# Side-chain swaps in a minibinder against ECs1072

The surface covered by the binder lay on ECs1072, a phage-associated protein from Enterobacterales. It combined helices near both ends of the target sequence with a loop bearing a proline and a histidine. The binder was a 65-residue minibinder with three helices. All structures and binding effects described here were computed, and none was measured.

Target sequence: MNDYVNLFRELKPGLLDFYGTNESYVTYNPHAPLTLKYRTHLHHLLLIEMVLKQHRNKYKKSISDLSGIKALHHMVFLKTNWKPEEIRTTPINDLLFVLQDEINTEGLPEEDRNYLKTILNNDSPPKIDLASYTGWQIAEGDQHLDNQW

Starting binder: SERERARRFFQAQYDEAVRLLRDEPDKLTDDERENAELNVKYFGGKLDNFDSDPLMDYFISFLFA

Predicted structure:
């Protein structure tokens, strides 16, 4: 069992507040549109952090530091060959758009995919706007995953 | 155990949804009735597959987190 429960606990309060709801409501109303948006948003944030963890693991023997946002920037660099300073000044939503084909479950370990399935809990999830919520620093999840070791 | 706690939670949600549809149908809006019907299916499914669903332990790990 992986230790994404710590990351989940860190993400949950901010998203509940953003959607104007609470843990009781989303637990007792699993089909409510508000609950589906909350779960889908939570799923997408976890997915991004899990993809970045895999990328950091792939390069853990490198001398390059891929902590935090640097893993995301490195993925963009490998795909685009943009100059690093251009990547650093590009808004996060544009970087996620560039990486839309890389941010998926297919390359994740089975355990990670299983966690994401249980979080999403919906075959037809609603679309959500990741940029609308600024309470979480995307790519900063690695500090909450260190306890897995 | 958290597994027993989860099963009791699913049972409680299932029982409440069934109670609403049986005992209070005239007090439910169309949306509330639809939600209760979905809850019977959802939590009933969790109970029916409690021992066979390979994802159950993953679900439980987030349910009480």
């Amino acid at each position: 069992m992986n230790d994404y429960v710590n990351l989940f606990r860190e993400l949950k309060p901010g998203l509940l507040d953003f959607y104007g709801t609470n843990e009781s409501y989303v637990t007792y109303n699993p089909h409510a549109p508000l609950t589906l948006k909350y779960r889908t948003h939570l799923h997408h944030l976890l997915l991004i952090e899990m993809v970045l963890k895999q990328h950091r693991n792939k390069y853990k023997k490198s001398i390059s530091d891929l902590s935090g946002i640097k893993a995301l920037h490195h993925m963009v660099f490998l795909k685009t060959n943009w100059k690093p300073e251009e990547i650093r000044t590009t808004p996060i939503n544009d970087l996620l758009f560039v990486l839309q084909d890389e941010i998926n479950t297919e390359g994740l370990p089975e355990e990670d995919r299983n966690y994401l399935k249980t979080i999403l809990n919906n075959d037809s999830p609603p679309k959500i706007d990741l940029a609308s919520y600024t309470g979480w620093q995307i790519a900063e999840g690695d500090q909450h995953l260190d306890n897995q070791w | 155990s958290e597994r027993e706690r989860a099963r009791r939670f699913f049972q409680a949600q299932y029982d409440e949804a069934v109670r609403l549809l049986r005992d209070e149908p005239d007090k439910l809006t169309d949306d509330e009735r639809e939600n209760a019907e979905l809850n019977v299916k959802y939590f009933g499914g969790k109970l029916d597959n409690f021992d066979s669903d390979p994802l159950m332990d993953y679900f439980i790990s987030f349910l009480f987190a």

Each candidate was made from the running best and compared with it. Every swap was in the binder.

## Y42L and F59K

Binder Y42, in helix 2, lay against target P30 and H31 and hydrogen-bonded to N121. Binder F59, in helix 3, rested on target T118. The pair of swaps was predicted to be detrimental to binding. No reliable pose emerged; the lost hydroxyl, the smaller packing surface or the new charge could each have contributed.

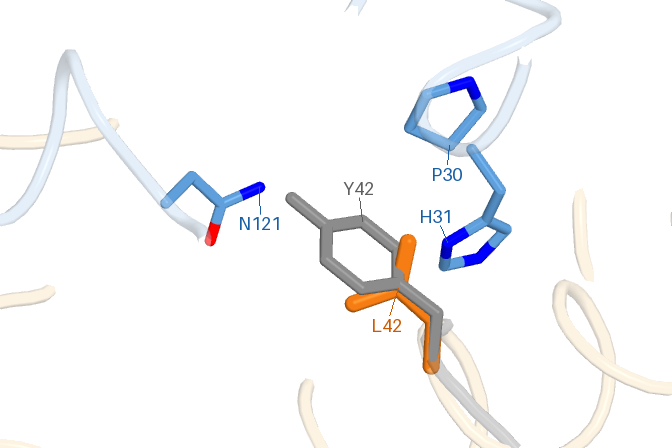
Y42L overlaid on the earlier pose near target P30, H31 and N121, with the old side chain gray, the new one orange and target residues blue. The close-ups each come from a single predicted structure, whose polar contacts are dashed; a bond that most other predictions lack is treated as absent in the text.

## Y42D and Y58M

Binder Y42 was replaced together with Y58, which packed from helix 3 against target E111, N114 and Y115. In predicted binding, this was a step backward. The candidate could not be placed with confidence, perhaps because neither a short acid nor a flexible methionine reproduced an aromatic face.

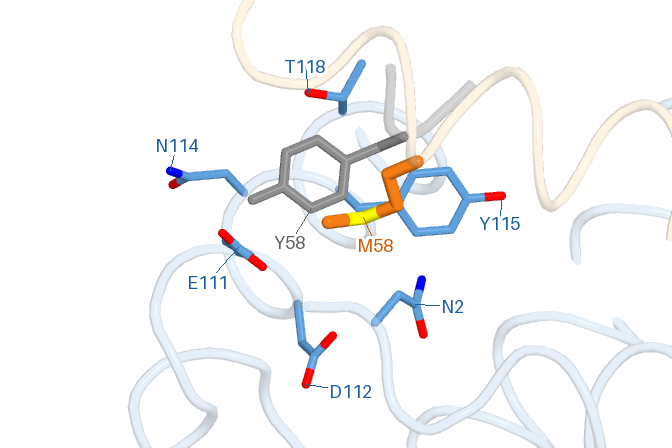
Y58M with target N2, E111, D112, N114, Y115 and T118.

## F9V and Y42V

Binder F9, in helix 1, covered target T27 and Y28, near the loop held by binder Y42. Two valines produced looser modelled binding than the running best. The pose was uncertain. Valine has little reach and suits helices poorly, which may have mattered at either site.

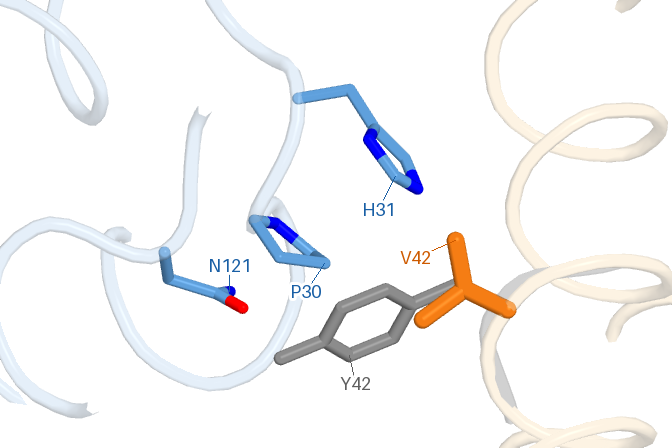
Y42V overlaid on the earlier pose beside target P30, H31 and N121.

## L55Q and A65H

Binder L55, in helix 3, touched target N114, K117 and T118. The terminal A65 sat on target F8 and made a backbone hydrogen bond to K12. Predicted affinity went down, and no dependable pose was found. A more polar position 55 or a bulkier terminus may have been responsible.

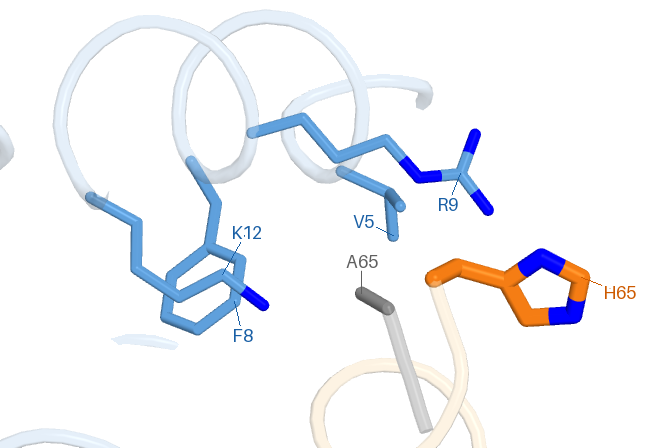
A65H overlaid on the earlier pose near target V5, F8, R9 and K12.

## Q13R and F59Y

Binder Q13, in helix 1, leaned on target Y28, and binder F59 on target T118. This candidate was predicted to bind more strongly than the running best. R13 and Y59 kept those contacts, Y59 added a hydrogen bond to target N121, and binder Y58 now reached target T118. The new hydroxyl or arginine's longer side chain could have helped, but their effects were not separated. Both swaps were carried forward.

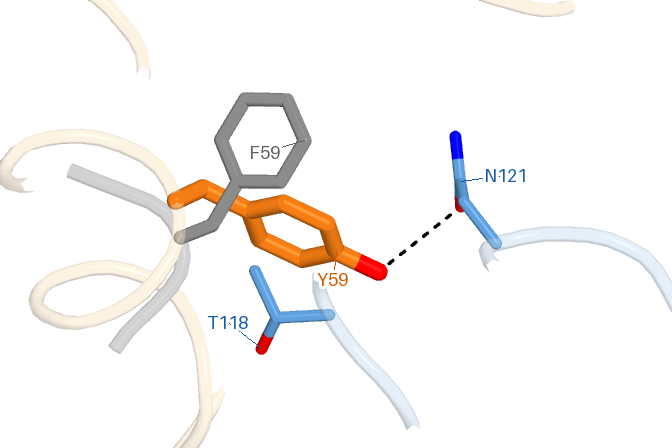
F59Y beside target T118 and N121.

## Y58A and Y59F

Binder Y58 now spanned target E111, N114, Y115 and T118, while binder Y59 met target T118 and N121. The candidate lost heavily on predicted affinity and had no trustworthy pose. Alanine removed a whole ring and phenylalanine only a hydroxyl, so Y58A seemed the likelier cause.

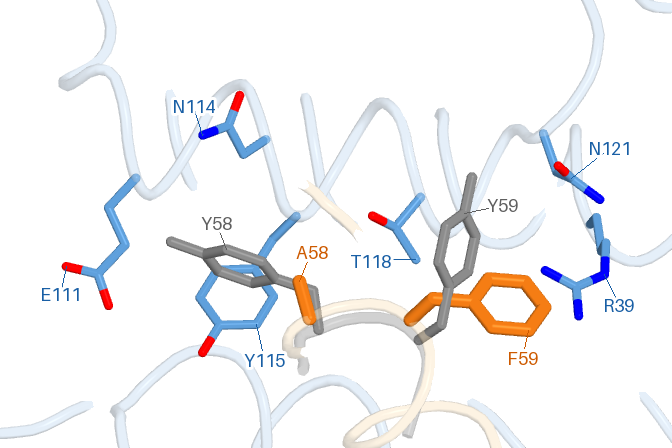
Y58A and Y59F with target R39, E111, N114, Y115, T118 and N121.

## N35Q and F62A

Binder N35, in helix 2, only grazed target N29, whereas binder F62, in helix 3, nestled among target V5, F8, Y115 and I119. These swaps were predicted to be highly detrimental. The binding mode was unresolved. Emptying that hydrophobic patch was a plausible cause, though F62A was never tested alone.

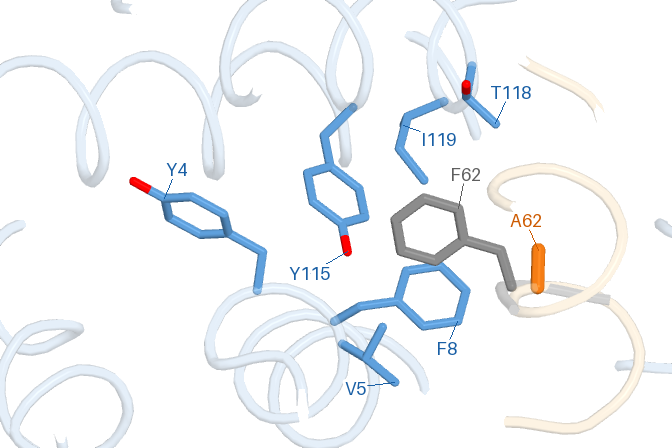
F62A overlaid on the earlier pose among target Y4, V5, F8, Y115, T118 and I119.

## L55A and Y58L

Binder L55 contacted target N114 and K117, one helical turn from binder Y58. In modelled binding, shrinking both was a large step backward. No convincing pose remained, possibly because helix 3 offered less surface to the target helix opposite.

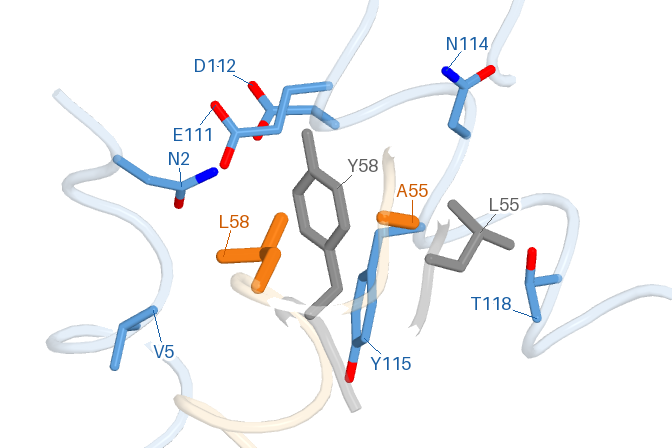
L55A and Y58L near target N2, V5, E111, D112, N114, Y115 and T118.

## L38T and Y58L

Binder L38, in helix 2, lay on target H31, while binder Y58 covered the helix around target Y115. The swaps produced much looser predicted binding. With no reliable pose, the loss could not be divided between the two trimmed contacts.

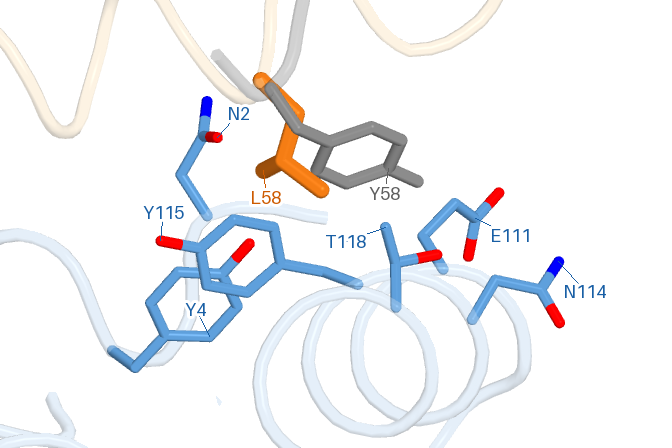
Y58L with target N2, Y4, E111, N114, Y115 and T118.

## Y58L

Here only binder Y58 changed, the residue lying across target E111, N114, Y115 and T118. Predicted affinity fell sharply, and the pose was again uncertain. This swap alone could therefore account for the previous two results. Hydrophobicity was apparently not enough without tyrosine's broad ring or its hydroxyl.

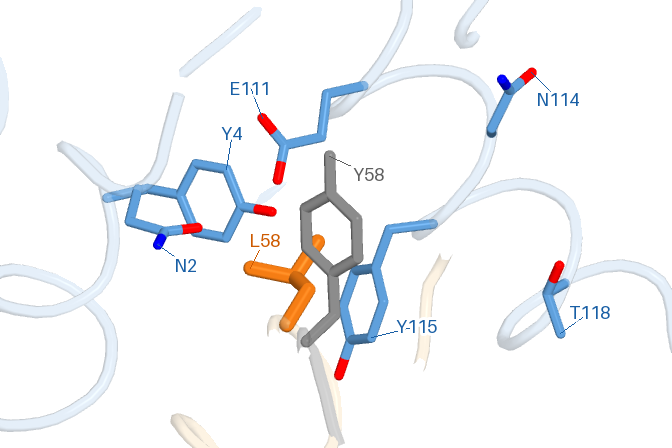
Y58L near target N2, Y4, E111, N114, Y115 and T118.

## F43Y

Binder F43, in helix 2, packed against target P30. The tyrosine variant was expected to bind more strongly than the running best. Y43 only brushed target T27 and P30, but binder R13 gained a hydrogen bond to the backbone of target Y28. The benefit may thus have been indirect, through a small adjustment in fit. F43Y was kept.

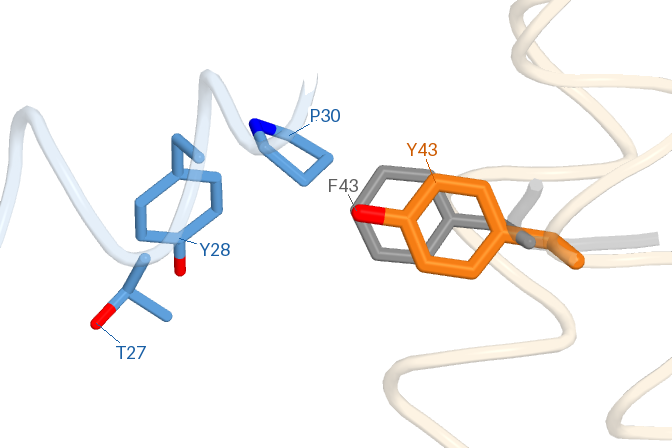
F43Y beside target T27, Y28 and P30.

## A6G and Y58L

Binder A6, in helix 1, had no consistent target contact. Binder Y58 by now touched target M1 as well as E111, N114, Y115 and T118. The candidate lost by a wide margin on computed affinity. G6 stayed clear of the target, and L58 retained target N114, Y115 and T118 but lost M1 and E111. Leucine's shorter reach fitted the earlier results, though glycine may also have loosened helix 1.

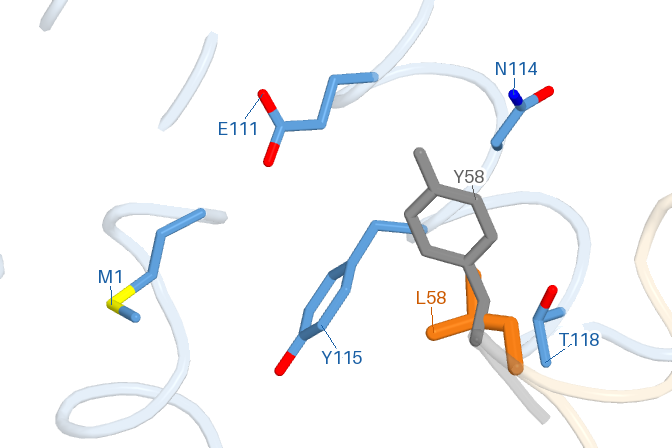
Y58L with target M1, E111, N114, Y115 and T118.

## Y43Q and A65K

Binder Y43 lightly touched target T27 and P30, and binder A65 met target F8 and K12. The combination was predicted to be very detrimental and gave no dependable pose. Losing the ring may have disturbed helix 2, or the lysine may have been repelled by target R9 and K12.

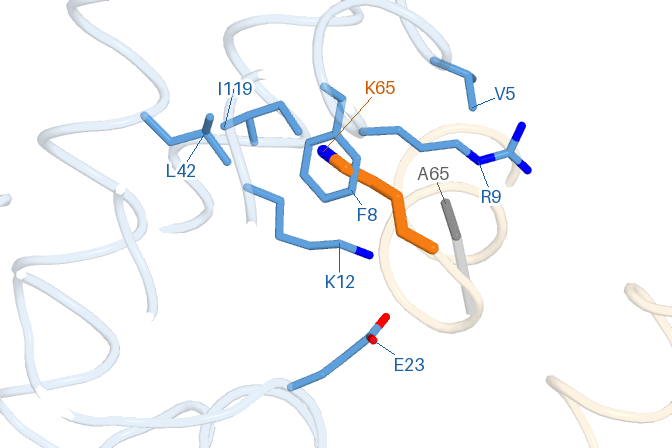
A65K overlaid on the earlier pose near target V5, F8, R9, K12, E23, L42 and I119.

## K46L

Binder K46, in helix 2, made no lasting contact with the target. In predicted binding, leucine was a major step backward, and the complex could not be modelled confidently. The contacts did not explain this result.

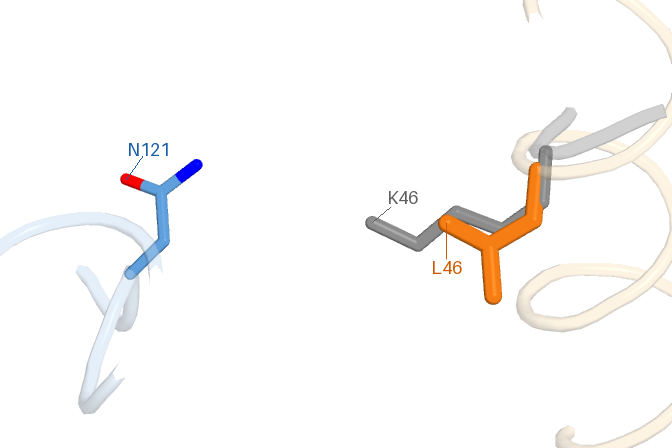
K46L with target N121.

## K46Y and F62Y

Binder K46 was replaced along with F62, which then packed on target F8 and I119. The two tyrosines produced far looser modelled binding, with no reliable pose. A hydroxyl might suit that hydrophobic patch poorly, but K46L had shown that changing position 46 could be costly by itself.

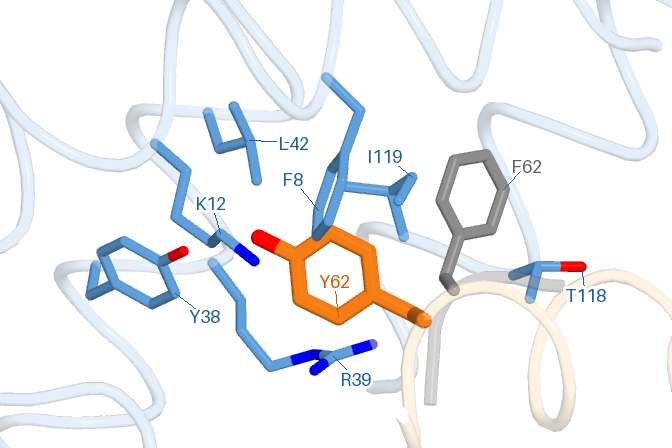
F62Y overlaid on the earlier pose among target F8, K12, Y38, R39, L42, T118 and I119.

## Y43I and A65R

These swaps replaced binder Y43, at the edge of target T27 and P30, and binder A65, beside target F8 and K12. Predicted affinity dropped steeply, and the pose was unresolved. As with Y43Q and A65K, a ring was lost and a positive charge added near basic target residues, so either could have been the cause.

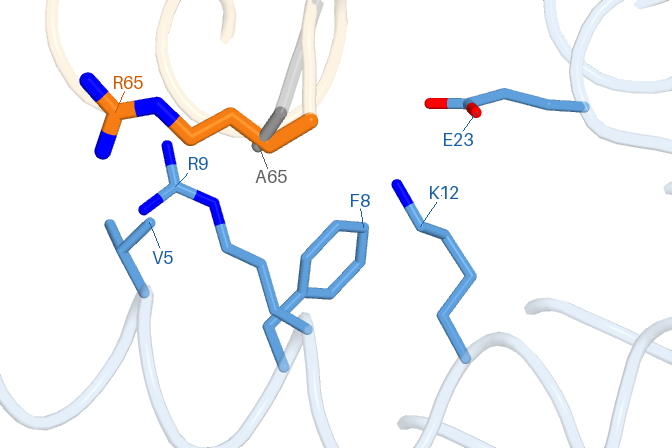
A65R overlaid on the earlier pose near target V5, F8, R9, K12 and E23.

## R7Y and Y59F

Binder R7, in helix 1, had no persistent target contact, and binder Y59 rested on target T118. This candidate was predicted to bind more strongly than the running best. Y7 remained off the interface, F59 just grazed target Y115, and the pose shifted. Binder Y58 left target N114, gained packing on N2 and D112, and hydrogen-bonded to D112. Binder Y42 lost its bond to target N121, and binder L55 left target K117.

Better seating of Y58 may have outweighed those losses, though neither swap could be credited alone. The hydroxyl at 59 was evidently dispensable here. Both swaps were kept.

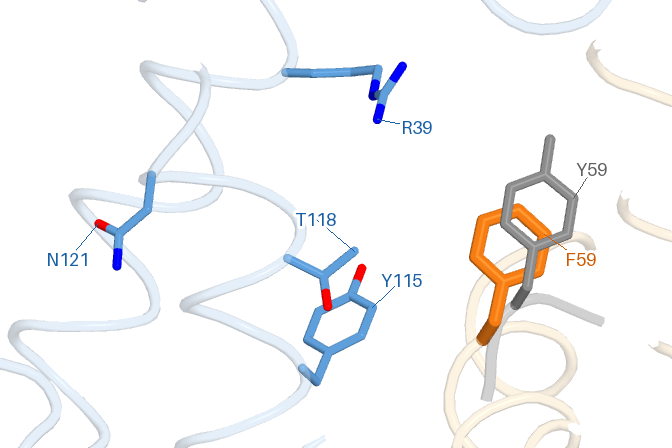
Y59F with target R39, Y115, T118 and N121.

## The final design

The last candidate was the overall best, with a confidently modelled interface and far better predicted binding than the start. It carried R7Y, Q13R and F43Y, while position 59 had returned to phenylalanine.

Final binder: SERERAYRFFQARYDEAVRLLRDEPDKLTDDERENAELNVKYYGGKLDNFDSDPLMDYFISFLFA

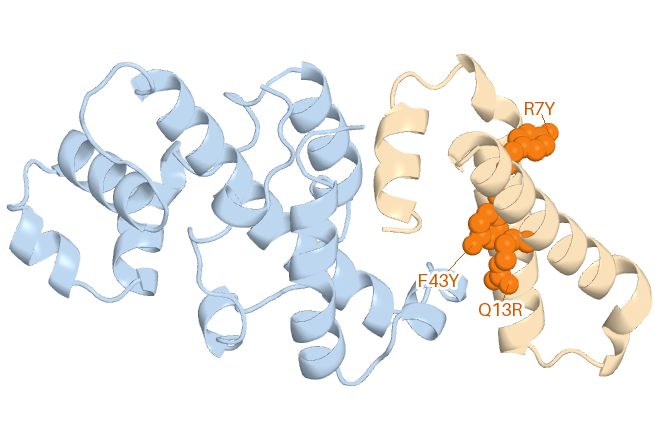
The final complex, with the target pale blue, the binder pale orange and side chains that differ from the start as orange spheres.

## What this target wants from a binder

On helix 3, the predictions favored tyrosine at binder position 58, with its ring against target N2, E111, D112 and Y115 and a hydrogen bond to D112. They also favored retaining binder F62 among target N2, Y4, V5, F8, L46 and Y115, and binder L55 against target N114 and Y115. Binder S61 added a hydrogen bond to target N2, and position 59 accommodated either phenylalanine or tyrosine.

Around target residues 27 to 31, the preferred binder placed F9 over T27 and Y28, R13 at the backbone of Y28, L38 and the hydrogen-bonding N39 at H31, and Y42 over P30 and H31. Tyrosine was favored at binder position 43 despite little direct contact.

The predictions argued most clearly against leucine at binder positions 58 and 46, each tested alone. On the weaker evidence of paired swaps, they also discouraged shrinking F9, L38, Y42, Y43, L55 or F62, and replacing the small terminal A65 with a bulky or basic residue near target K12.